# Fitting a helical minibinder to the toxin RelE

The starting design is a 78-residue minibinder that lays two helices and their connecting loop against its target, the addiction module toxin RelE from the Parcubacteria group. All structures and outcomes here are computed, and none has been measured.

Target sequence: MAYSIRPLVSFERTLRKLDKQIARRVIEKLEALAENPGIIGSSMANLPKDLSGLHKVRVGDLRVFFWVDHRKEEIVPYVVDRRDIMYKNLYRGK

Starting binder: SLLAEALKLIERAKRFFEKYKEYGKRGIINLEYAYKELVKETLEKIAAVLREMKKENISLPEKYYEELEKIREEIYKQ

Backbone model:
């Protein structure tokens, strides 16, 4: 069975800022990962502890950040942002 | 097999359709739109597989056609 996708409110907020066709591409990418979770690589390194285990994937000029919960078989999208804005948002609060 | 592929795609269409309905009720427009388009895309893939099944004389149980028609009616209504 495919993993489920459980978006956080933060993801829904950032997705709303995107053009709907771009938002569709983000969702398509996440659903593709949910169908084949074994292809999800390693989580990101050197993040603050409250972001531990966060993964990223690229969709065009965007980065989609998410957690994977293998026990619940869930993908939990956190935020989607442009590459150049990513560093400001991800590390601003440390 | 063709039948197994069709059944897998039908289950996927049903899952996407449920998400479409959920996000529509919650008013999350970009998610509603994304899942509506995913349902449409999945229905096209199902139609292609069903055409191949017809060439091979492989039947799909009638209940699945009924489910697909209900999904199509909702997705393509104005």
């Amino acid at each position: 069975m495919a993993y489920s996708i459980r978006p956080l409110v933060s993801f829904e907020r950032t997705l709303r800022k995107l053009d709907k066709q771009i938002a569709r591409r983000v969702i398509e990418k996440l659903e593709a990962l949910a169908e084949n979770p074994g292809i999800i690589g390693s989580s990101m390194a050197n993040l603050p502890k409250d972001l531990s285990g966060l993964h990223k994937v690229r969709v065009g000029d965007l980065r989609v950040f998410f957690w994977v919960d293998h026990r619940k078989e869930e993908i939990v999208p956190y935020v989607v942002d442009r590459r150049d804005i990513m560093y400001k948002n991800l590390y601003r609060g440390k | 097999s063709l039948l197994a592929e069709a059944l897998k795609l039908i289950e996927r269409a049903k899952r996407f359709f449920e998400k479409y309905k959920e996000y529509g009720k919650r008013g999350i427009i970009n998610l509603e739109y994304a899942y509506k388009e995913l349902v449409k895309e999945t229905l096209e893939k199902i139609a292609a597989v069903l055409r191949e099944m017809k060439k091979e004389n492989i039947s799909l149980p009638e209940k699945y056609y009924e489910e697909l028609e209900k999904i199509r009616e909702e997705i393509y209504k104005q």

Binder helix 1 forms salt bridges to target Glu12, Glu31 and Glu35. Helix 2 covers the target's hydrophobic Leu15 and Ile27, then passes Arg24, bringing binder Glu41 near the similarly charged target Glu28.

Each step mutates the reference, the best design so far, and is judged against it.

## Helix 2 and the preceding loop

Q: What do I28M, L38A and E41H do together?

A: Predicted affinity rises sharply, and this becomes the reference. Binder His41 hydrogen-bonds to target Arg24 and Glu28, plausibly replacing repulsion with attraction. Binder Ala38 only grazes the surface, while Met28 packs against target Glu12 as isoleucine did. That glutamate also exchanges binder Arg26 for Asn30 as a partner. This step cannot apportion the credit.

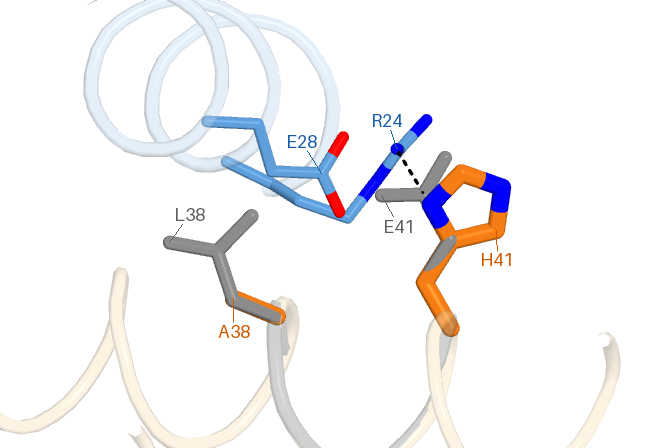
E41H and L38A near target Arg24 and Glu28, with the old binder overlaid on the new pose: old side chains gray, new ones orange, target residues blue. Only one of the repeated predictions is pictured each time, with dashes for its possible hydrogen bonds; the text counts only contacts that most of the models share.

Q: How does N30A fare?

A: It is predicted to bind better and is carried forward. Binder Ala30 gives up asparagine's side-chain hydrogen bonds to target Glu12 but keeps its backbone bond and its packing against target Leu15 and Arg16. A methyl group may fit here without the cost of burying a polar amide.

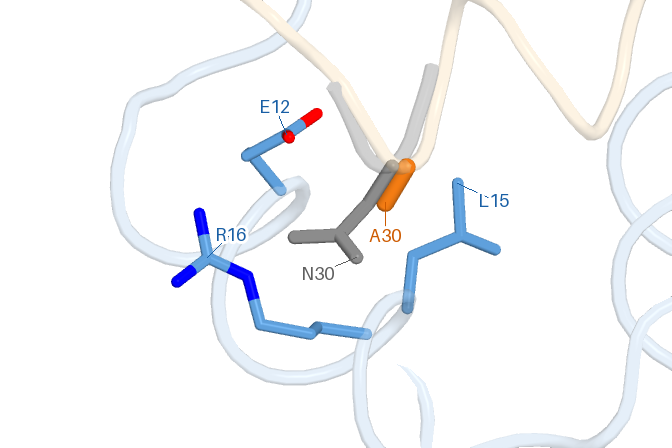
N30A beside target Glu12, Leu15 and Arg16.

## Helix 1 and the turn into helix 2

Q: What follows from F16T?

A: Predicted affinity falls steeply. Binder Thr16 still touches target Glu31, while binder Leu31 loses its backbone bond to target Glu12. Other contacts are gained, so the drop is poorly explained; phenylalanine may support the binder's fold.

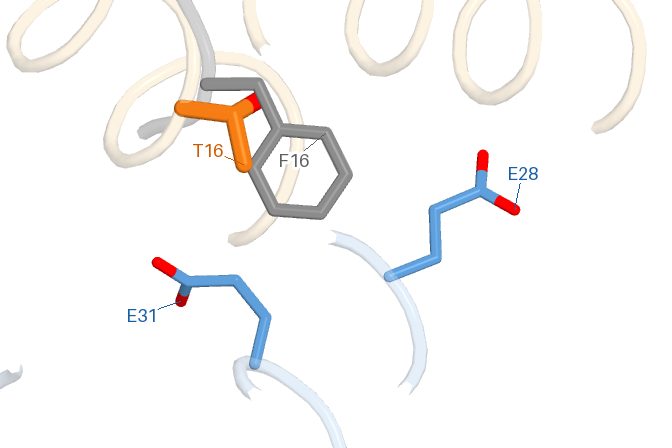
F16T near target Glu28 and Glu31.

Q: Does M28R matter?

A: Predicted affinity stays about level, so Met28 remains. Binder Arg28 gains a salt bridge to target Glu12 and a hydrogen bond to the target Pro7 backbone. Binder Ala30 and Leu31 lose their backbone bonds to Glu12, perhaps cancelling the benefit.

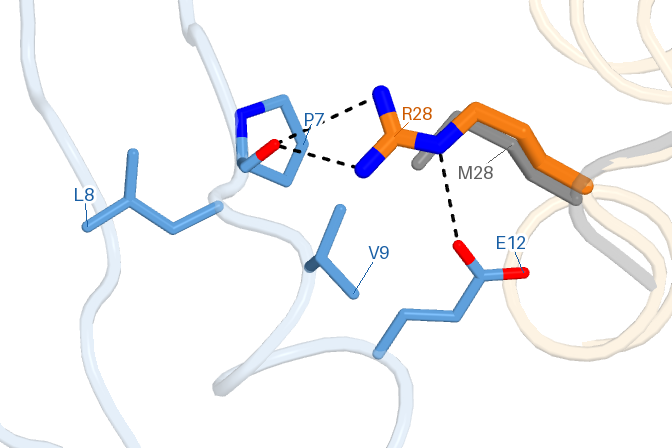
M28R beside target Pro7, Leu8, Val9 and Glu12.

Q: What about K8R, Y23F and I29P?

A: They are predicted to be harmless, but are not adopted. Binder position 8 has no lasting target contact, and Phe23 still rests on target Pro7. Binder Pro29, lacking a backbone NH, loses the hydrogen bond to target Glu12.

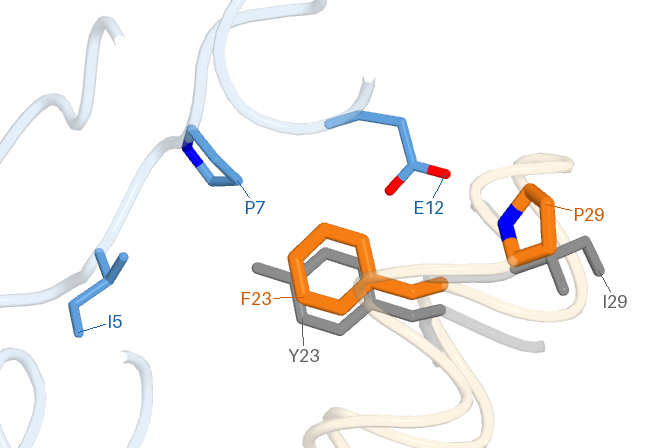
Y23F and I29P near target Ile5, Pro7 and Glu12.

Q: And I29P with E22K and K70R?

A: Predicted binding is again about unchanged. Binder positions 22 and 70 engage nothing consistently on the target, before or after. The bond from binder position 29 to target Glu12 disappears again, suggesting it is dispensable.

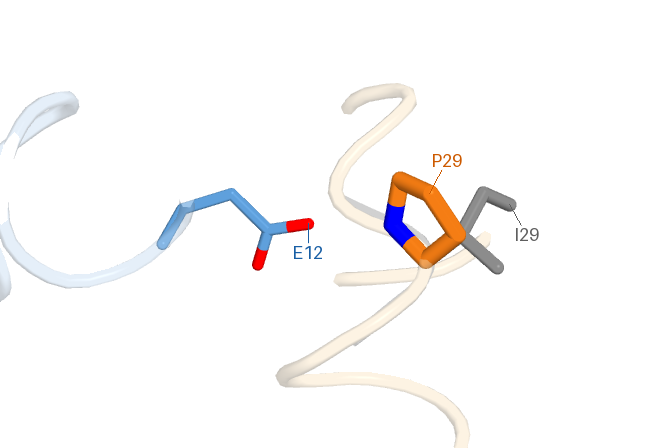
I29P next to target Glu12.

## Along the face of helix 2

Q: What happens with R15Q, L31G and A38T?

A: The design underperforms badly in silico and cannot be placed reliably on the target. In the reference, binder Arg15 pairs with target Glu31, binder Ala38 touches target Glu28, and binder Leu31 nestles against target Pro7, Phe11 and Leu15. Glycine could empty that hydrophobic site and loosen the helix, though its effect is not isolated.

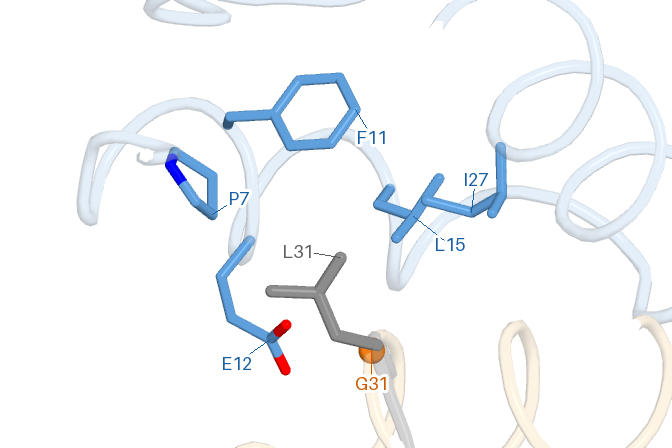
L31G among target Pro7, Phe11, Glu12, Leu15 and Ile27.

Q: How do M28I, A30L and H41E compare?

A: They are predicted to be very harmful. Binder Ile28 still meets target Glu12, but Leu30 loses the backbone bond to it and trades target Arg16 for Lys20. Binder Glu41 forms a salt bridge with target Arg24 while approaching acidic Glu28. Bulk and repulsion may both contribute.

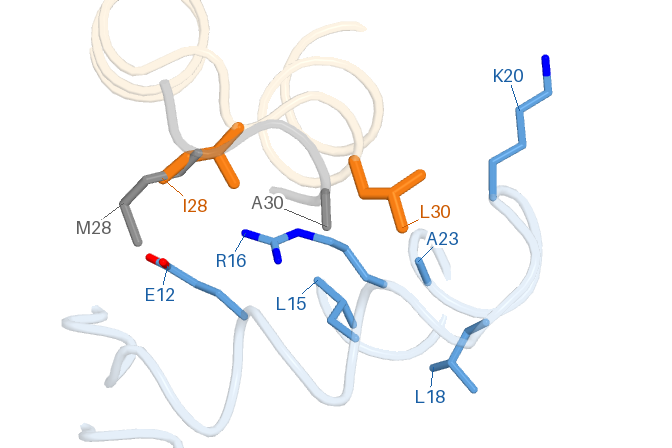
A30L and M28I near target Glu12, Leu15, Arg16 and Lys20.

Q: What does E37D change?

A: Predicted affinity falls. Binder Asp37 keeps contact with target Arg24 but loses the packing against Lys20 and the hydrogen bond to Gln21. Since the charge is the same, reach probably matters.

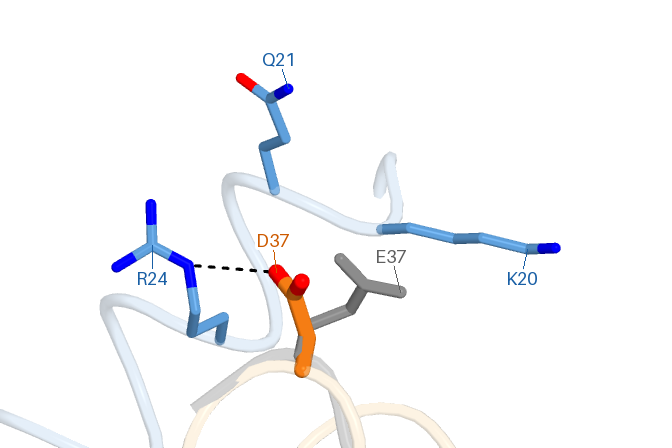
E37D facing target Lys20, Gln21 and Arg24.

Q: What comes of I29H, E37Q and H41W?

A: The design is predicted to bind worse. Binder His29 and Gln37 preserve their predecessors' contacts. Binder Trp41 lies against target Arg24 but loses the hydrogen bonds to Arg24 and Glu28, a plausible but unproven cause.

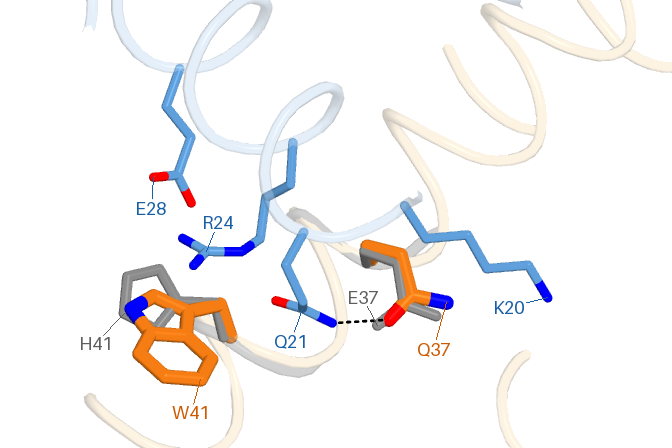
E37Q and H41W along target Lys20, Gln21, Arg24 and Glu28.

Q: And I29S, E37S and H41K?

A: Predicted affinity falls a long way. Binder Ser29 retains its backbone bond, but Ser37 no longer reaches target Lys20 or Gln21. Binder Lys41 replaces histidine's hydrogen bonds with a positive charge near target Arg24, which probably repels it.

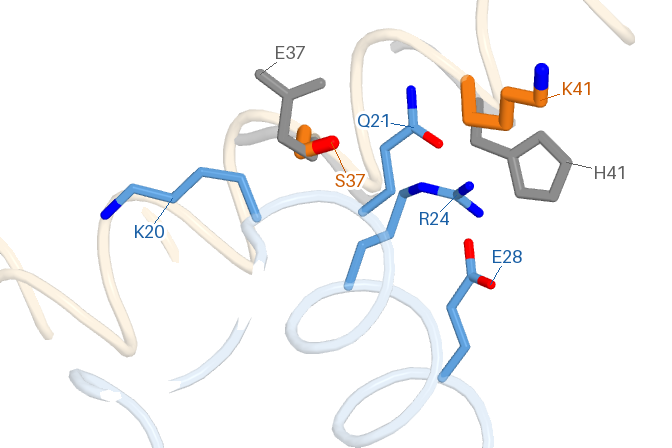
E37S and H41K opposite target Lys20, Gln21, Arg24 and Glu28.

Q: How do K19H, Y35F and H41D fare?

A: They are predicted to be very harmful, leaving no trustworthy binding geometry. Binder Lys19 only brushes the target in the reference. Binder Phe35 lacks the hydroxyl that bonds to target Glu31, and Asp41 replaces the histidine linking target Arg24 and Glu28. Either loss could matter.

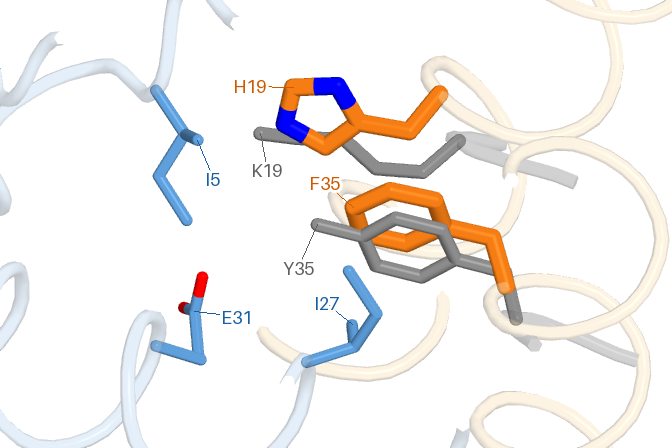
Y35F and K19H near target Ile5, Ile27 and Glu31.

Q: What about A34T, Y35L and H41Q?

A: This design is also predicted to bind far worse, and its placement is too uncertain to read contacts. In the reference, binder Ala34 fits against target Ala23 and Ile27, where threonine might crowd. The hydrogen bonds made by binder Tyr35 and His41 are also at stake.

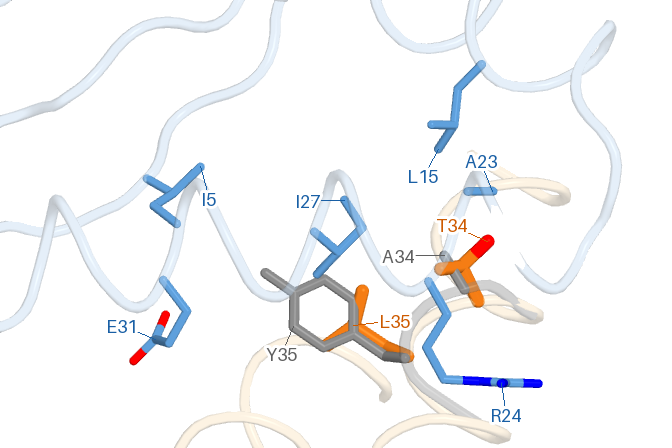
A34T and Y35L around target Ala23, Arg24, Ile27 and Glu31.

## The periphery

Q: What does K8R do alone?

A: It is predicted to be harmless, and the reference stands. Neither lysine nor arginine at this binder position holds a target contact, and the charge is preserved.

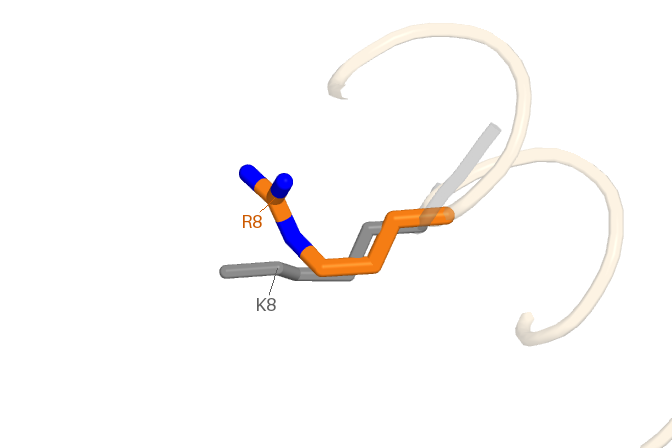
K8R, with no target residue near enough to draw.

Q: And Y23F alone?

A: Predicted affinity hardly moves, so tyrosine stays. Either ring packs against target Pro7, suggesting the hydroxyl is unnecessary. New contacts from binder Lys19 and Met28 bring no evident gain.

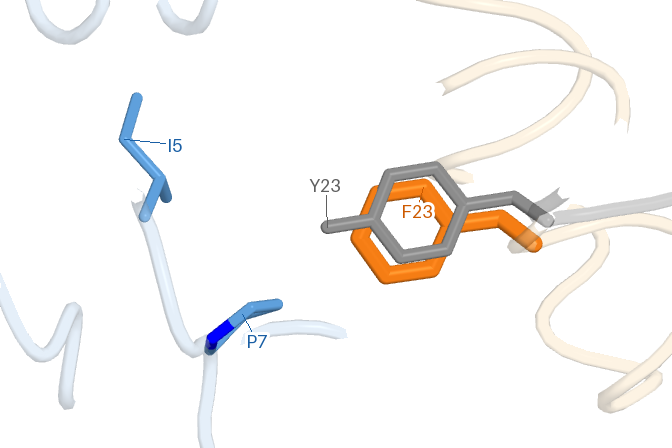
Y23F beside target Ile5 and Pro7.

Q: What is the effect of H41E by itself?

A: It is predicted to be harmful. Binder Glu41 still leans on target Arg24, but the hydrogen bonds to Arg24 and Glu28 vanish. This isolated reversal supports a role for histidine in the first step's gain.

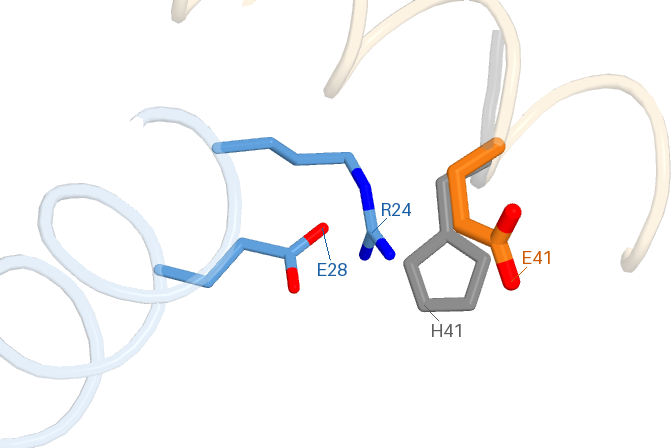
H41E beside target Arg24 and Glu28.

## The hydrophobic patch and its polar flanks

Q: What happens with Y23V, L31Y and Y35F?

A: Predicted affinity falls sharply. Binder Val23 loses touch with target Pro7, and target Glu31 loses both its hydrogen bond from binder position 35 and its salt bridge with binder Arg15. Binder Tyr31 adds packing against target Ile27, apparently without compensating.

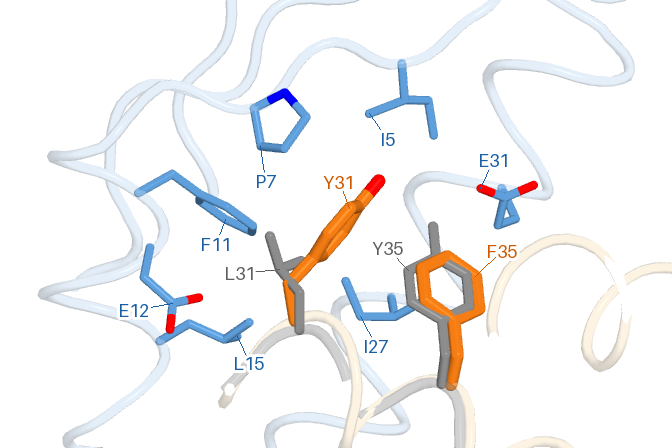
L31Y and Y35F among target Pro7, Phe11, Leu15, Ile27 and Glu31.

Q: And L31Y with A30H and E37L?

A: The design greatly underperforms in silico. Binder Tyr31 again packs more widely, but His30 loses target Glu12 and Leu15, and binder Leu37 cannot hydrogen-bond to target Gln21. Binder Tyr23, Met28 and Ile29 also lose contacts, suggesting that the larger residues displace the loop region.

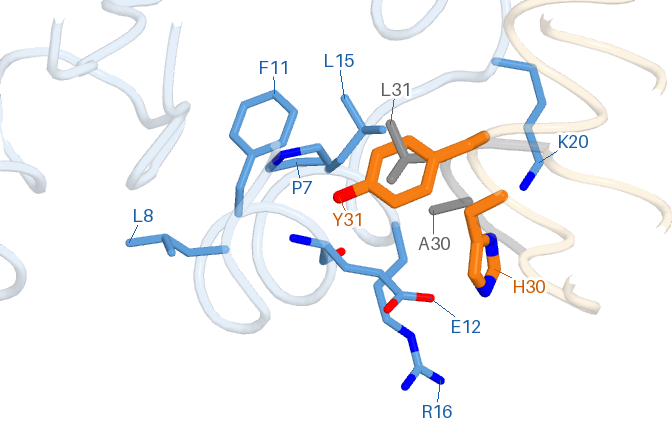
L31Y and A30H near target Pro7, Phe11, Glu12, Leu15 and Arg16.

Q: What do R15H, M28N and H41D bring?

A: The design is predicted to bind worse. Binder His15 makes a hydrogen bond to target Glu31 instead of a salt bridge. Binder Asn28 bonds to target Glu12, while Ile29 and Ala30 lose their backbone bonds to it. Binder Asp41 pairs with target Arg24 but sits near acidic Glu28, a possible further cost.

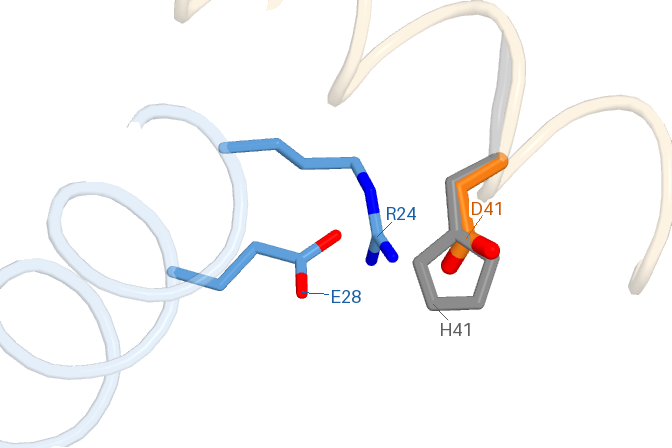
H41D facing target Arg24 and Glu28.

## What RelE asks of a binder

The best design carries I28M, N30A, L38A and E41H, and is predicted to bind far better than the start, with a confidently modelled interface.

Final binder: SLLAEALKLIERAKRFFEKYKEYGKRGMIALEYAYKEAVKHTLEKIAAVLREMKKENISLPEKYYEELEKIREEIYKQ

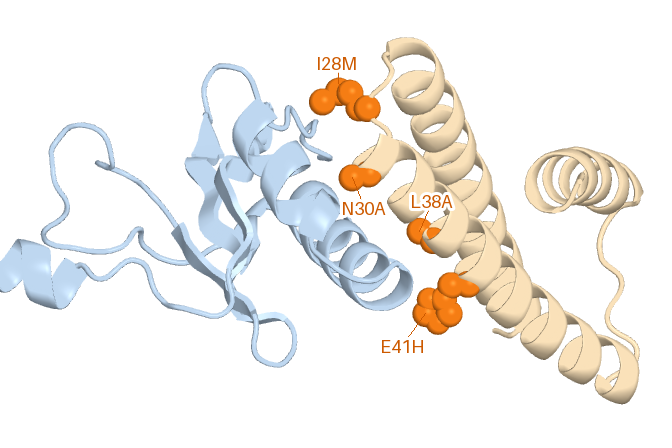
The final complex, with the target pale blue, the binder pale orange and side chains changed from the start as orange spheres.

The predictions favor a binder whose helix 2 carries most of the interface. Single mutations support small Ala30 against target Leu15 and Arg16, long polar Glu37 reaching target Lys20 and Gln21, and His41 bridging target Arg24 and Glu28. On binder helix 1, aromatic Phe16 is strongly preferred to threonine.

Combined mutations suggest, less firmly, keeping binder Leu31 and Ala34 on the hydrophobic patch, and binder Arg15 and Tyr35 bonded to target Glu31. Binder positions 8, 22, 28, 29 and 70 accept some substitutions, and position 23 takes tyrosine or phenylalanine.

The predictions discourage shortening binder position 37 and, more tentatively, adding bulk at 30 or 31. They also disfavor charged residues at 41, where the target presents both signs side by side.